# Nanobody mutations against a Solimonas acyltransferase

Target, an acyltransferase from Solimonas: MVDARDPDAGRTGLTPPATALYGHAEYTQTALKLITRTHLRLCLFSPELDRRVWGHPGLVELLRAFALRSAHAEIRILVHRPQRIAQASHRLVELARRLPSRIRIREVSEERRSFLEEYVIGDELAVLRKRRHDDAEAQWYDHAPMEARRLRRRFDALWDESLPARELAELRI

Starting nanobody, numbered sequentially along the chain: QVQLQESGGGLVQAGGSLRLSCAASGNLASLPVMGWYRQAPGKEREFVAAILNDGDTMYADSVKGRFTISRDNAKNTVYLQMNSLKPEDTAVYYCASLLDGYWGQGTQVTVSS

Backbone model:
């Protein structure tokens, strides 16, 4: 029964304007909010897995709590170059080693390393994203089911073709 | 430097209630994520609850529906209301400022059967 009578009402009523964020502090704080609202699956596309954010002790503690809250909670992470990430310690990587059935990290194919964005999807409802992973500016979509589903399908397609990040699974020194 | 001090612990019978308080020495509104953790003897510290400045909350499944975290920025205090207490809830409870890394000294909660 939904027709062209009100073509934008669903988008306007269901997708609030994005909130612009600037800098690591606002981004990290908003990532914590996204984690708090996520119940089942958190999907993170992060080319370099920036440790100032994704290695922050407080954020990793909330990711741990999320991953352990139920048998069905999971975190999926896509990165570009796990070898570069493995060059230094990383709290989220350490957590993933301890919870391998809950937190899984995969490496995209070399062909896909041209995808320079970063985004985080909470279930299929909330989105936190950067146009380029190294931008200072980010966009927060508090409740955006259409955008979240679109990005989730893209994430899942990349996930299904990606391989486990073997360099991050190994305990080094 | 912010100091956190827990209070309100004690001995309570199973099924009872307690309310823990965490007093912050500075401006609580400047601490964006506050949380409660607990540690039972011989166990690892575990997450209990968190509350953000905007009022969003997160709970461990083991306490959801029984515990309520809240914050009163005017009083610089975070609370944990604990209802329907079980012997399994026996632990030292710690208040924390997650992004800033501040931790309290803990308050003992003992639930007798």
């Amino acid at each position: 029964m939904v027709d062209a009578r009100d073509p934008d009402a669903g988008r306007t009523g269901l997708t609030p304007p994005a909130t612009a964020l600037y800098g690591h502090a606002e981004y990290t704080q908003t990532a914590l909010k996204l984690i708090t609202r996520t119940h089942l699956r958190l999907c993170l596309f992060s080319p370099e897995l920036d440790r100032r954010v994704w290695g922050h002790p407080g954020l990793v503690e909330l990711l741990r709590a999320f991953a352990l809250r139920s048998a069905h909670a999971e975190i999926r992470i896509l990165v570009h170059r796990p070898q570069r990430i493995a060059q230094a310690s990383h709290r989220l990587v350490e957590l993933a080693r301890r919870l391998p059935s809950r937190i899984r990290i995969r490496e995209v194919s070399e062909e896909r390393r041209s995808f320079l964005e970063e985004y985080v999807i909470g279930d299929e409802l909330a989105v936190l994203r950067k146009r380029r992973h190294d931008d200072a500016e980010a966009q927060w979509y508090d409740h955006a089911p259409m955008e979240a589903r679109r990005l989730r399908r893209r994430f899942d397609a990349l996930w299904d073709e990606s391989l486990p990040a073997r360099e991050l699974a190994e305990l080094r020194i | 430097q912010v100091q956190l001090q827990e209070s309100g612990g004690g001995l309570v019978q199973a099924g009872g209630s307690l309310r823990l308080s965490c007093a912050a020495s500075g401006n609580l509104a400047s601490l964006p994520v506050m949380g409660w953790y607990r540690q039972a003897p011989g166990k690892e510290r575990e997450f209990v609850a968190a509350i953000l400045n905007d009022g969003d909350t997160m709970y461990a499944d083991s306490v959801k529906g029984r515990f309520t975290i809240s914050r009163d920025n005017a009083k610089n205090t975070v609370y944990l209301q604990m209802n329907s207490l079980k012997p399994e809830d026996t632990a030292v409870y710690y208040c924390a400022s997650l992004l800033d890394g501040y931790w309290g000294q803990g308050t003992q909660v003992t639930v007798s059967s």

All structures and changes in binding described here come from computation, not experiment.

## V33F

The nanobody's V33, in CDR1, rests against L32 in a target helix. Replacing it with phenylalanine leaves predicted binding about the same. The ring keeps that contact and also reaches the target's L62, but the extra hydrophobic contact brings no evident gain. The starting design remains the reference, the best design so far.

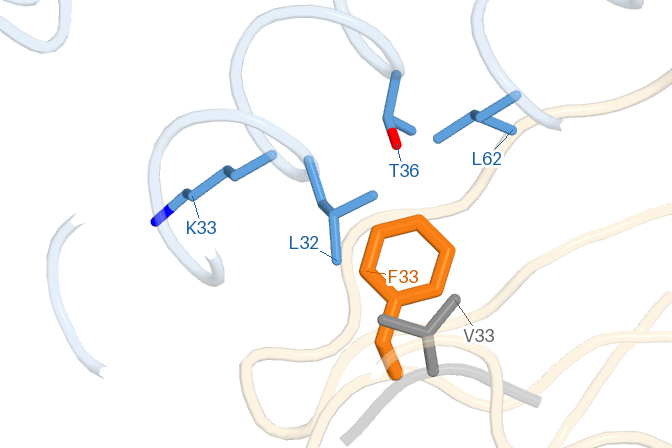
V33F, with the old side chain in gray, the new one in orange and target residues L32, K33, T36 and L62 in blue. Only one of the repeated predictions is pictured each time, with dashes for its possible hydrogen bonds; the discussion ignores those that don't recur across predictions.

## L52V

In CDR2, L52 lies against the target's K33. Shortening it to valine is predicted to diminish binding, so leucine stays. The variant has no reliable docked position to inspect. Possibly the shorter side chain cannot reach its partner well as the starting design sits.

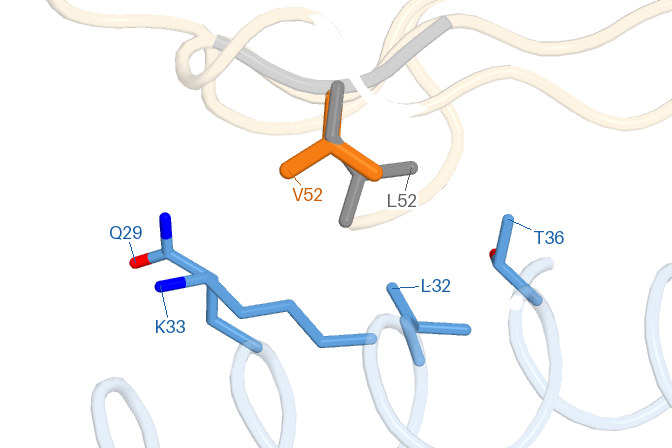
L52V near target residues Q29, L32, K33 and T36.

## L98N

L98, in CDR3, only grazes the target's H56 and G58. With polar asparagine here, the modelled interaction is essentially unchanged. N98 brushes those residues plus the target's E61 and L62 without settling against any, which suggests that neither side chain contributes much. The reference stays as it is.

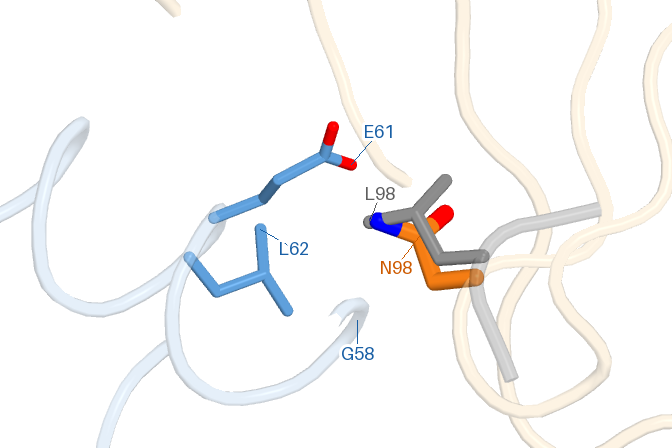
L98N beside target residues G58, E61 and L62.

## L98Y

This variant puts tyrosine in place of the same loosely engaged leucine. The modelled interaction gets much stronger, and L98Y becomes the reference.

Y98 lies against the target's G58, E61 and L62. Glycine has no side chain, so it probably leaves room for a flat ring to lie close to the helix. Other contacts shift too. The nanobody's Y37 gains a hydrogen bond to the target's E61, its L52 reaches the target's R37, and its D54 switches its salt bridge from the target's K33 to R37. Framework residue F47 loses touch with the target's L62. The benefit may come from this resettling as well as from the ring itself.

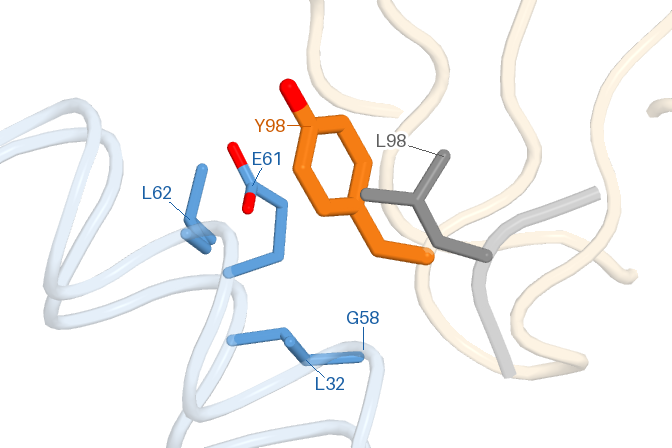
L98Y with target residues L32, G58, E61 and L62.

## Y98I

Isoleucine now replaces the tyrosine that covers the target's G58, E61 and L62. This is predicted to diminish binding sharply, and Y98 is kept. I98 holds on to G58 alone, while the nanobody's L52 comes away from the target's T36 and R37. Hydrophobicity is apparently not enough, as a short, branched side chain cannot span the same surface as the ring.

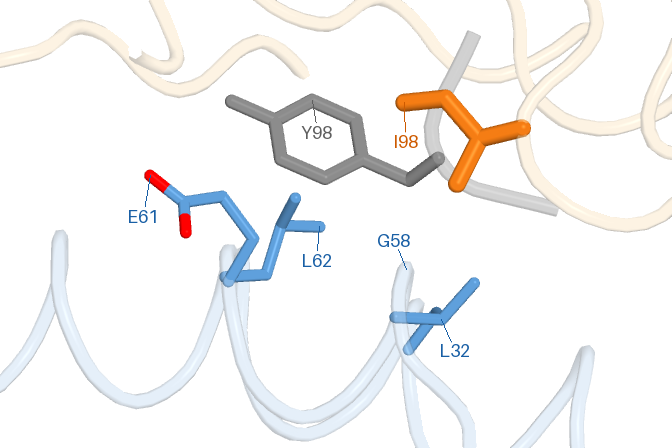
Y98I with target residues L32, G58, E61 and L62.

## L99A

Next door in CDR3, L99 nestles against the target's Q29 and L32, and its backbone hydrogen-bonds to the target's H56. Trimming it to alanine makes the modelled interaction weaker, so the reference stands.

A99 merely skims the target's H56, P57 and G58, without the hydrogen bond, and the nanobody's D54 loses its salt bridge to the target's R37. Leucine's bulk likely helps hold the loop, and with it the whole nanobody, in position.

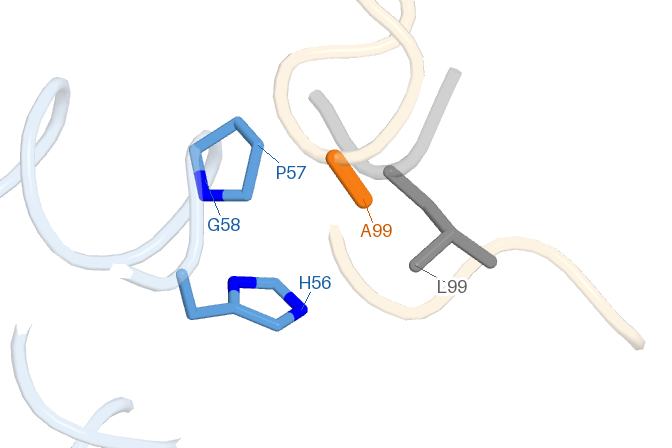
L99A near target residues H56, P57 and G58, with the old nanobody laid onto the new pose.

## D56S

D56, in CDR2, forms a salt bridge with the target's R37. Serine, small and uncharged, makes the modelled interaction far weaker and is not adopted.

S56 has only a faint contact with the target's T36. The nanobody's L52 also loses the target's R37, and its Y37 loses the hydrogen bond to the target's E61. The charge pair probably anchors CDR2, and the neighbouring D54 seems unable to do that job alone.

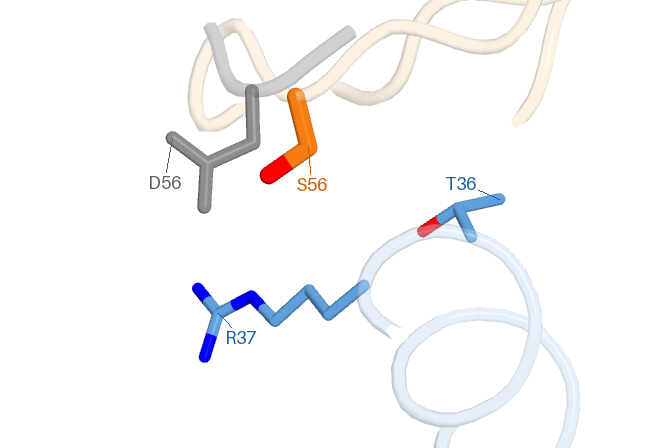
D56S beside target residues T36 and R37.

## V33L

The nanobody's V33, still against the target's L32, is lengthened to leucine. A large drop in binding is predicted, and valine stays. No dependable pose emerges to explain it. Size alone is an unlikely cause, since the larger phenylalanine was tolerated, though that was before Y98 arrived and the interface shifted.

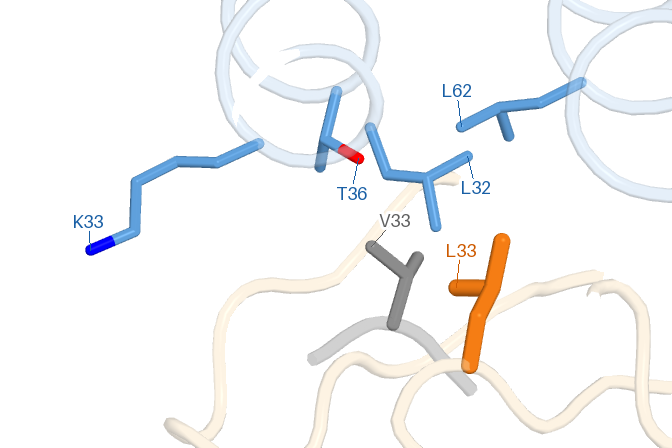
V33L among target residues L32, K33, T36 and L62.

## Y98W

Tryptophan offers a larger ring system where Y98 meets the target's G58, E61 and L62. The modelled interaction weakens greatly, leaving the reference unchanged. The variant cannot be placed on the target with confidence. One plausible reading is that the site suits a single ring, while the wider indole does not fit.

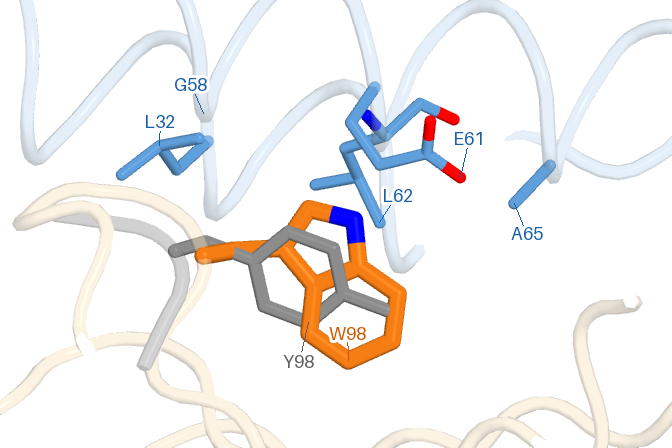
Y98W laid onto the earlier design's pose, with target residues L32, G58, E61, L62 and A65.

## L99M

Flexible methionine replaces L99, which contacts the target's Q29 and L32 and bonds to H56 through its backbone. The mutation is predicted to diminish binding severely and is dropped.

M99 keeps the hydrogen bond and the L32 contact, but trades Q29 for the target's T28 and H56. The nanobody's Y98 slips off the target's E61, and its L52 off R37. A new salt bridge from framework E44 to the target's R98 evidently does not compensate. Together with alanine, this suggests that leucine's particular shape helps seat the interface.

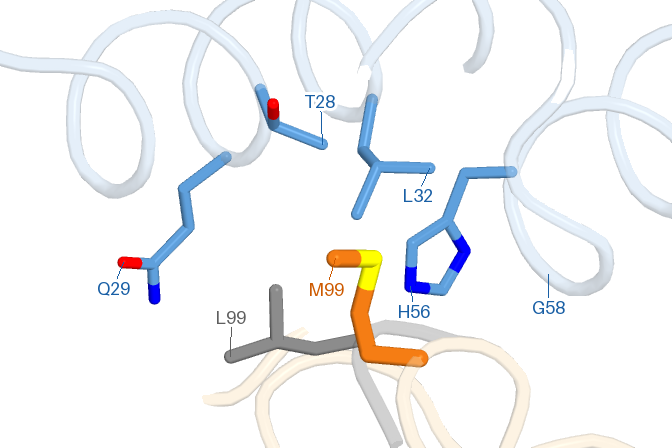
L99M with target residues T28, Q29, L32, H56 and G58.

## M58Y

M58, in CDR2, reaches across two target helices, touching T36 on one and A65, F66 and R69 on the other. With tyrosine in its place, the modelled interaction gets much weaker, so methionine stays. There is no trustworthy pose to examine, but a rigid ring may be unable to follow a groove that a slender, flexible chain can.

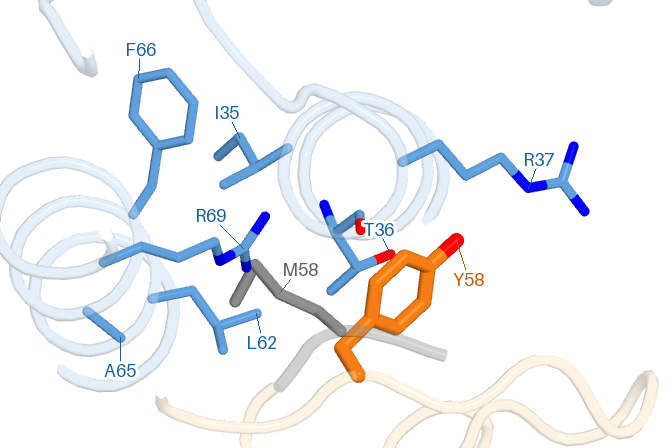
M58Y among target residues I35, T36, R37, L62, A65, F66 and R69.

## V33T

Threonine has nearly the shape of the nanobody's V33, but brings a hydroxyl to the contact with the target's L32. Predicted binding falls steeply, and valine is retained. The variant's placement is too uncertain to read contacts from. Burying a polar group beside leucine could be costly, although leucine's own poor showing at position 33 suggests that shape matters too.

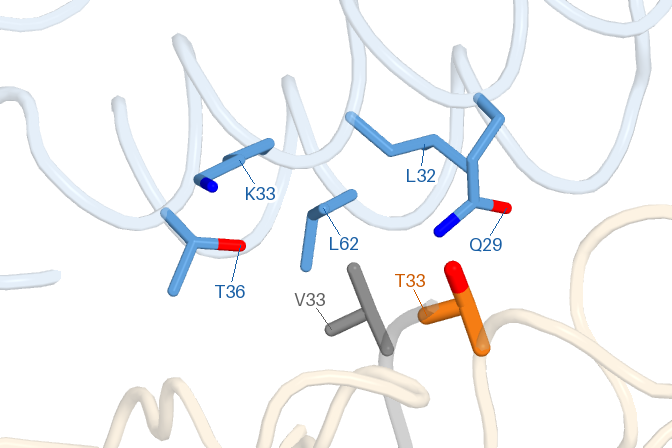
V33T among target residues Q29, L32, K33, T36 and L62.

## M58W

This time tryptophan takes the place of M58 against the target's T36, A65, F66 and R69. It is predicted to diminish binding greatly, and the reference holds. As with tyrosine, no convincing pose is found. Both results fit a space between the helices that is too tight for an aromatic side chain.

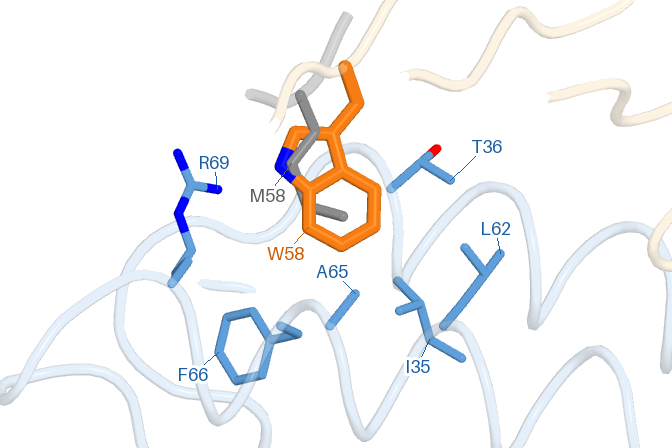
M58W among target residues I35, T36, L62, A65, F66 and R69.

## T57A

T57, in CDR2, makes only glancing contact with the target's T36. Changing it to alanine is predicted to boost binding, and L98Y+T57A becomes the reference.

A57 has no consistent contact with the target, so the contacts do not explain the gain. It may act indirectly, through the conformation of the loop between the nanobody's D56 and M58.

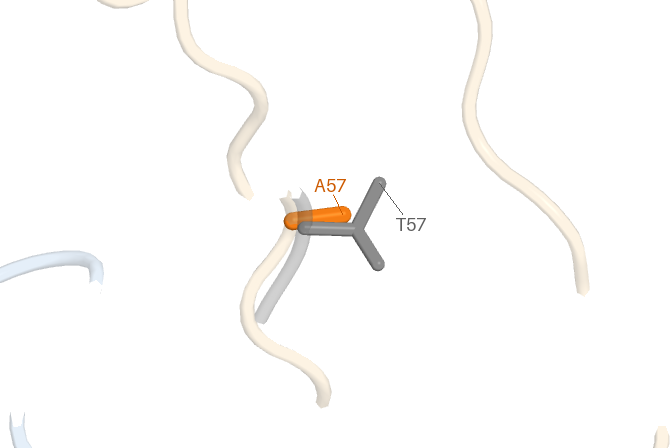
T57A, with no target residue close enough to be drawn.

## L52V

In the current reference, the nanobody's L52 touches the target's K33, T36 and R37. With valine here, the modelled interaction gets stronger, making L98Y+T57A+L52V the reference.

V52 keeps all three contacts, and nearby nanobody residues gain more: P32 with the target's K33, V33 with T36, and D56 with R37. Framework R45 loses a backbone hydrogen bond to the target's R64. The smaller side chain probably lets CDR1 and CDR2 close in on the helix. The same mutation weakened predicted binding in the starting design, so its benefit appears to depend on L98Y, T57A or both.

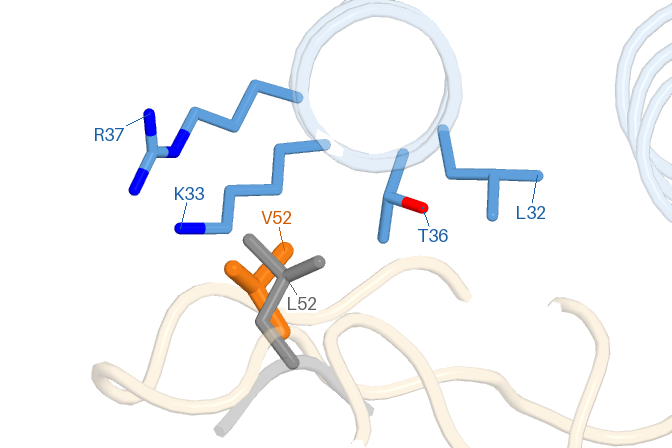
L52V with target residues L32, K33, T36 and R37.

## P32L

The nanobody's P32, in CDR1, sits against the target's Q29 and K33. Leucine makes no clear difference to predicted binding, so proline stays.

The new side chain touches the same two residues. The nanobody's D61 gains a hydrogen bond to the target's S70, while its V33 loses the target's T36 and its Y98 loses L32 and G58. These changes may roughly cancel.

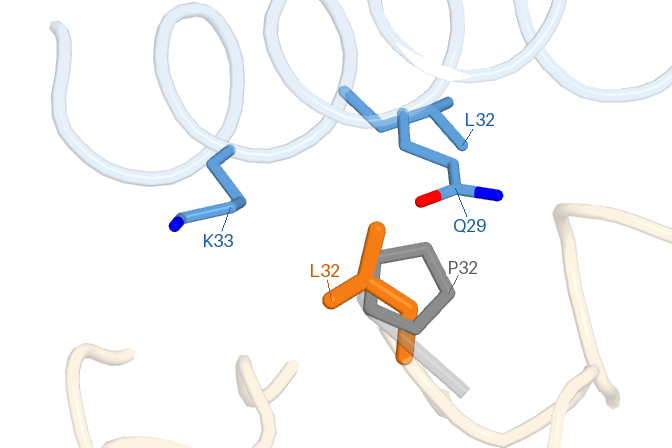
P32L beside target residues Q29, L32 and K33.

## The final design

The best design overall is L52V+T57A+L98Y. It is predicted to bind much more strongly than the starting nanobody, and its interface is modelled with confidence.

Final sequence: QVQLQESGGGLVQAGGSLRLSCAASGNLASLPVMGWYRQAPGKEREFVAAIVNDGDAMYADSVKGRFTISRDNAKNTVYLQMNSLKPEDTAVYYCASYLDGYWGQGTQVTVSS

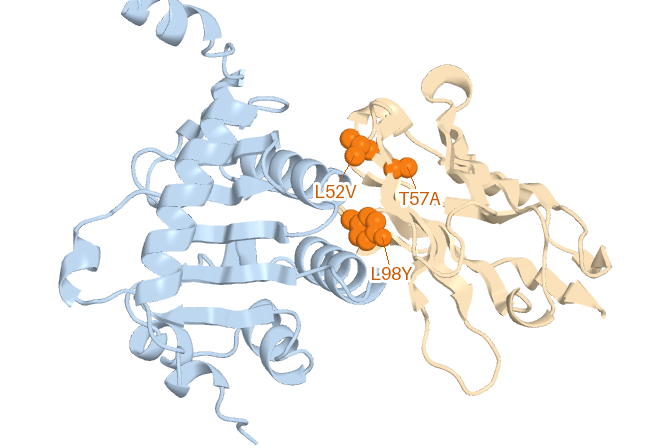
The final complex, with the target in pale blue, the nanobody in pale orange and the side chains that differ from the start as orange spheres.

## What the target wants

The predictions favor a binder that spans the target's two helices at T28–R37 and G58–R69. In CDR3, they favor tyrosine at 98, covering the target's L32, G58, E61 and L62, and leucine at 99, against the target's Q29 and L32 with a backbone hydrogen bond to H56.

In CDR2, they favor negative charge facing the target's R37. D54 and D56 both supply it, though only D56 was tested. Position 58 suits a flexible methionine between the target's T36 and F66, and 57 suits alanine. Valine is preferred at 52, but only with the other two mutations in place. In CDR1, compact, nonpolar V33 suits the target's L32, while position 32 accepts proline or leucine. Framework residues, never mutated here, add contacts from Y37 to the target's E61, from F47 to A65 and R69, and from D61 to R69 and S70.

On the nanobody, the predictions argue against aromatic rings at 58, losing the charge at 56, leucine or threonine at 33, isoleucine or tryptophan at 98, and alanine or methionine at 99. They reward a close fit over bulk, and that fit can change as the rest of the interface shifts.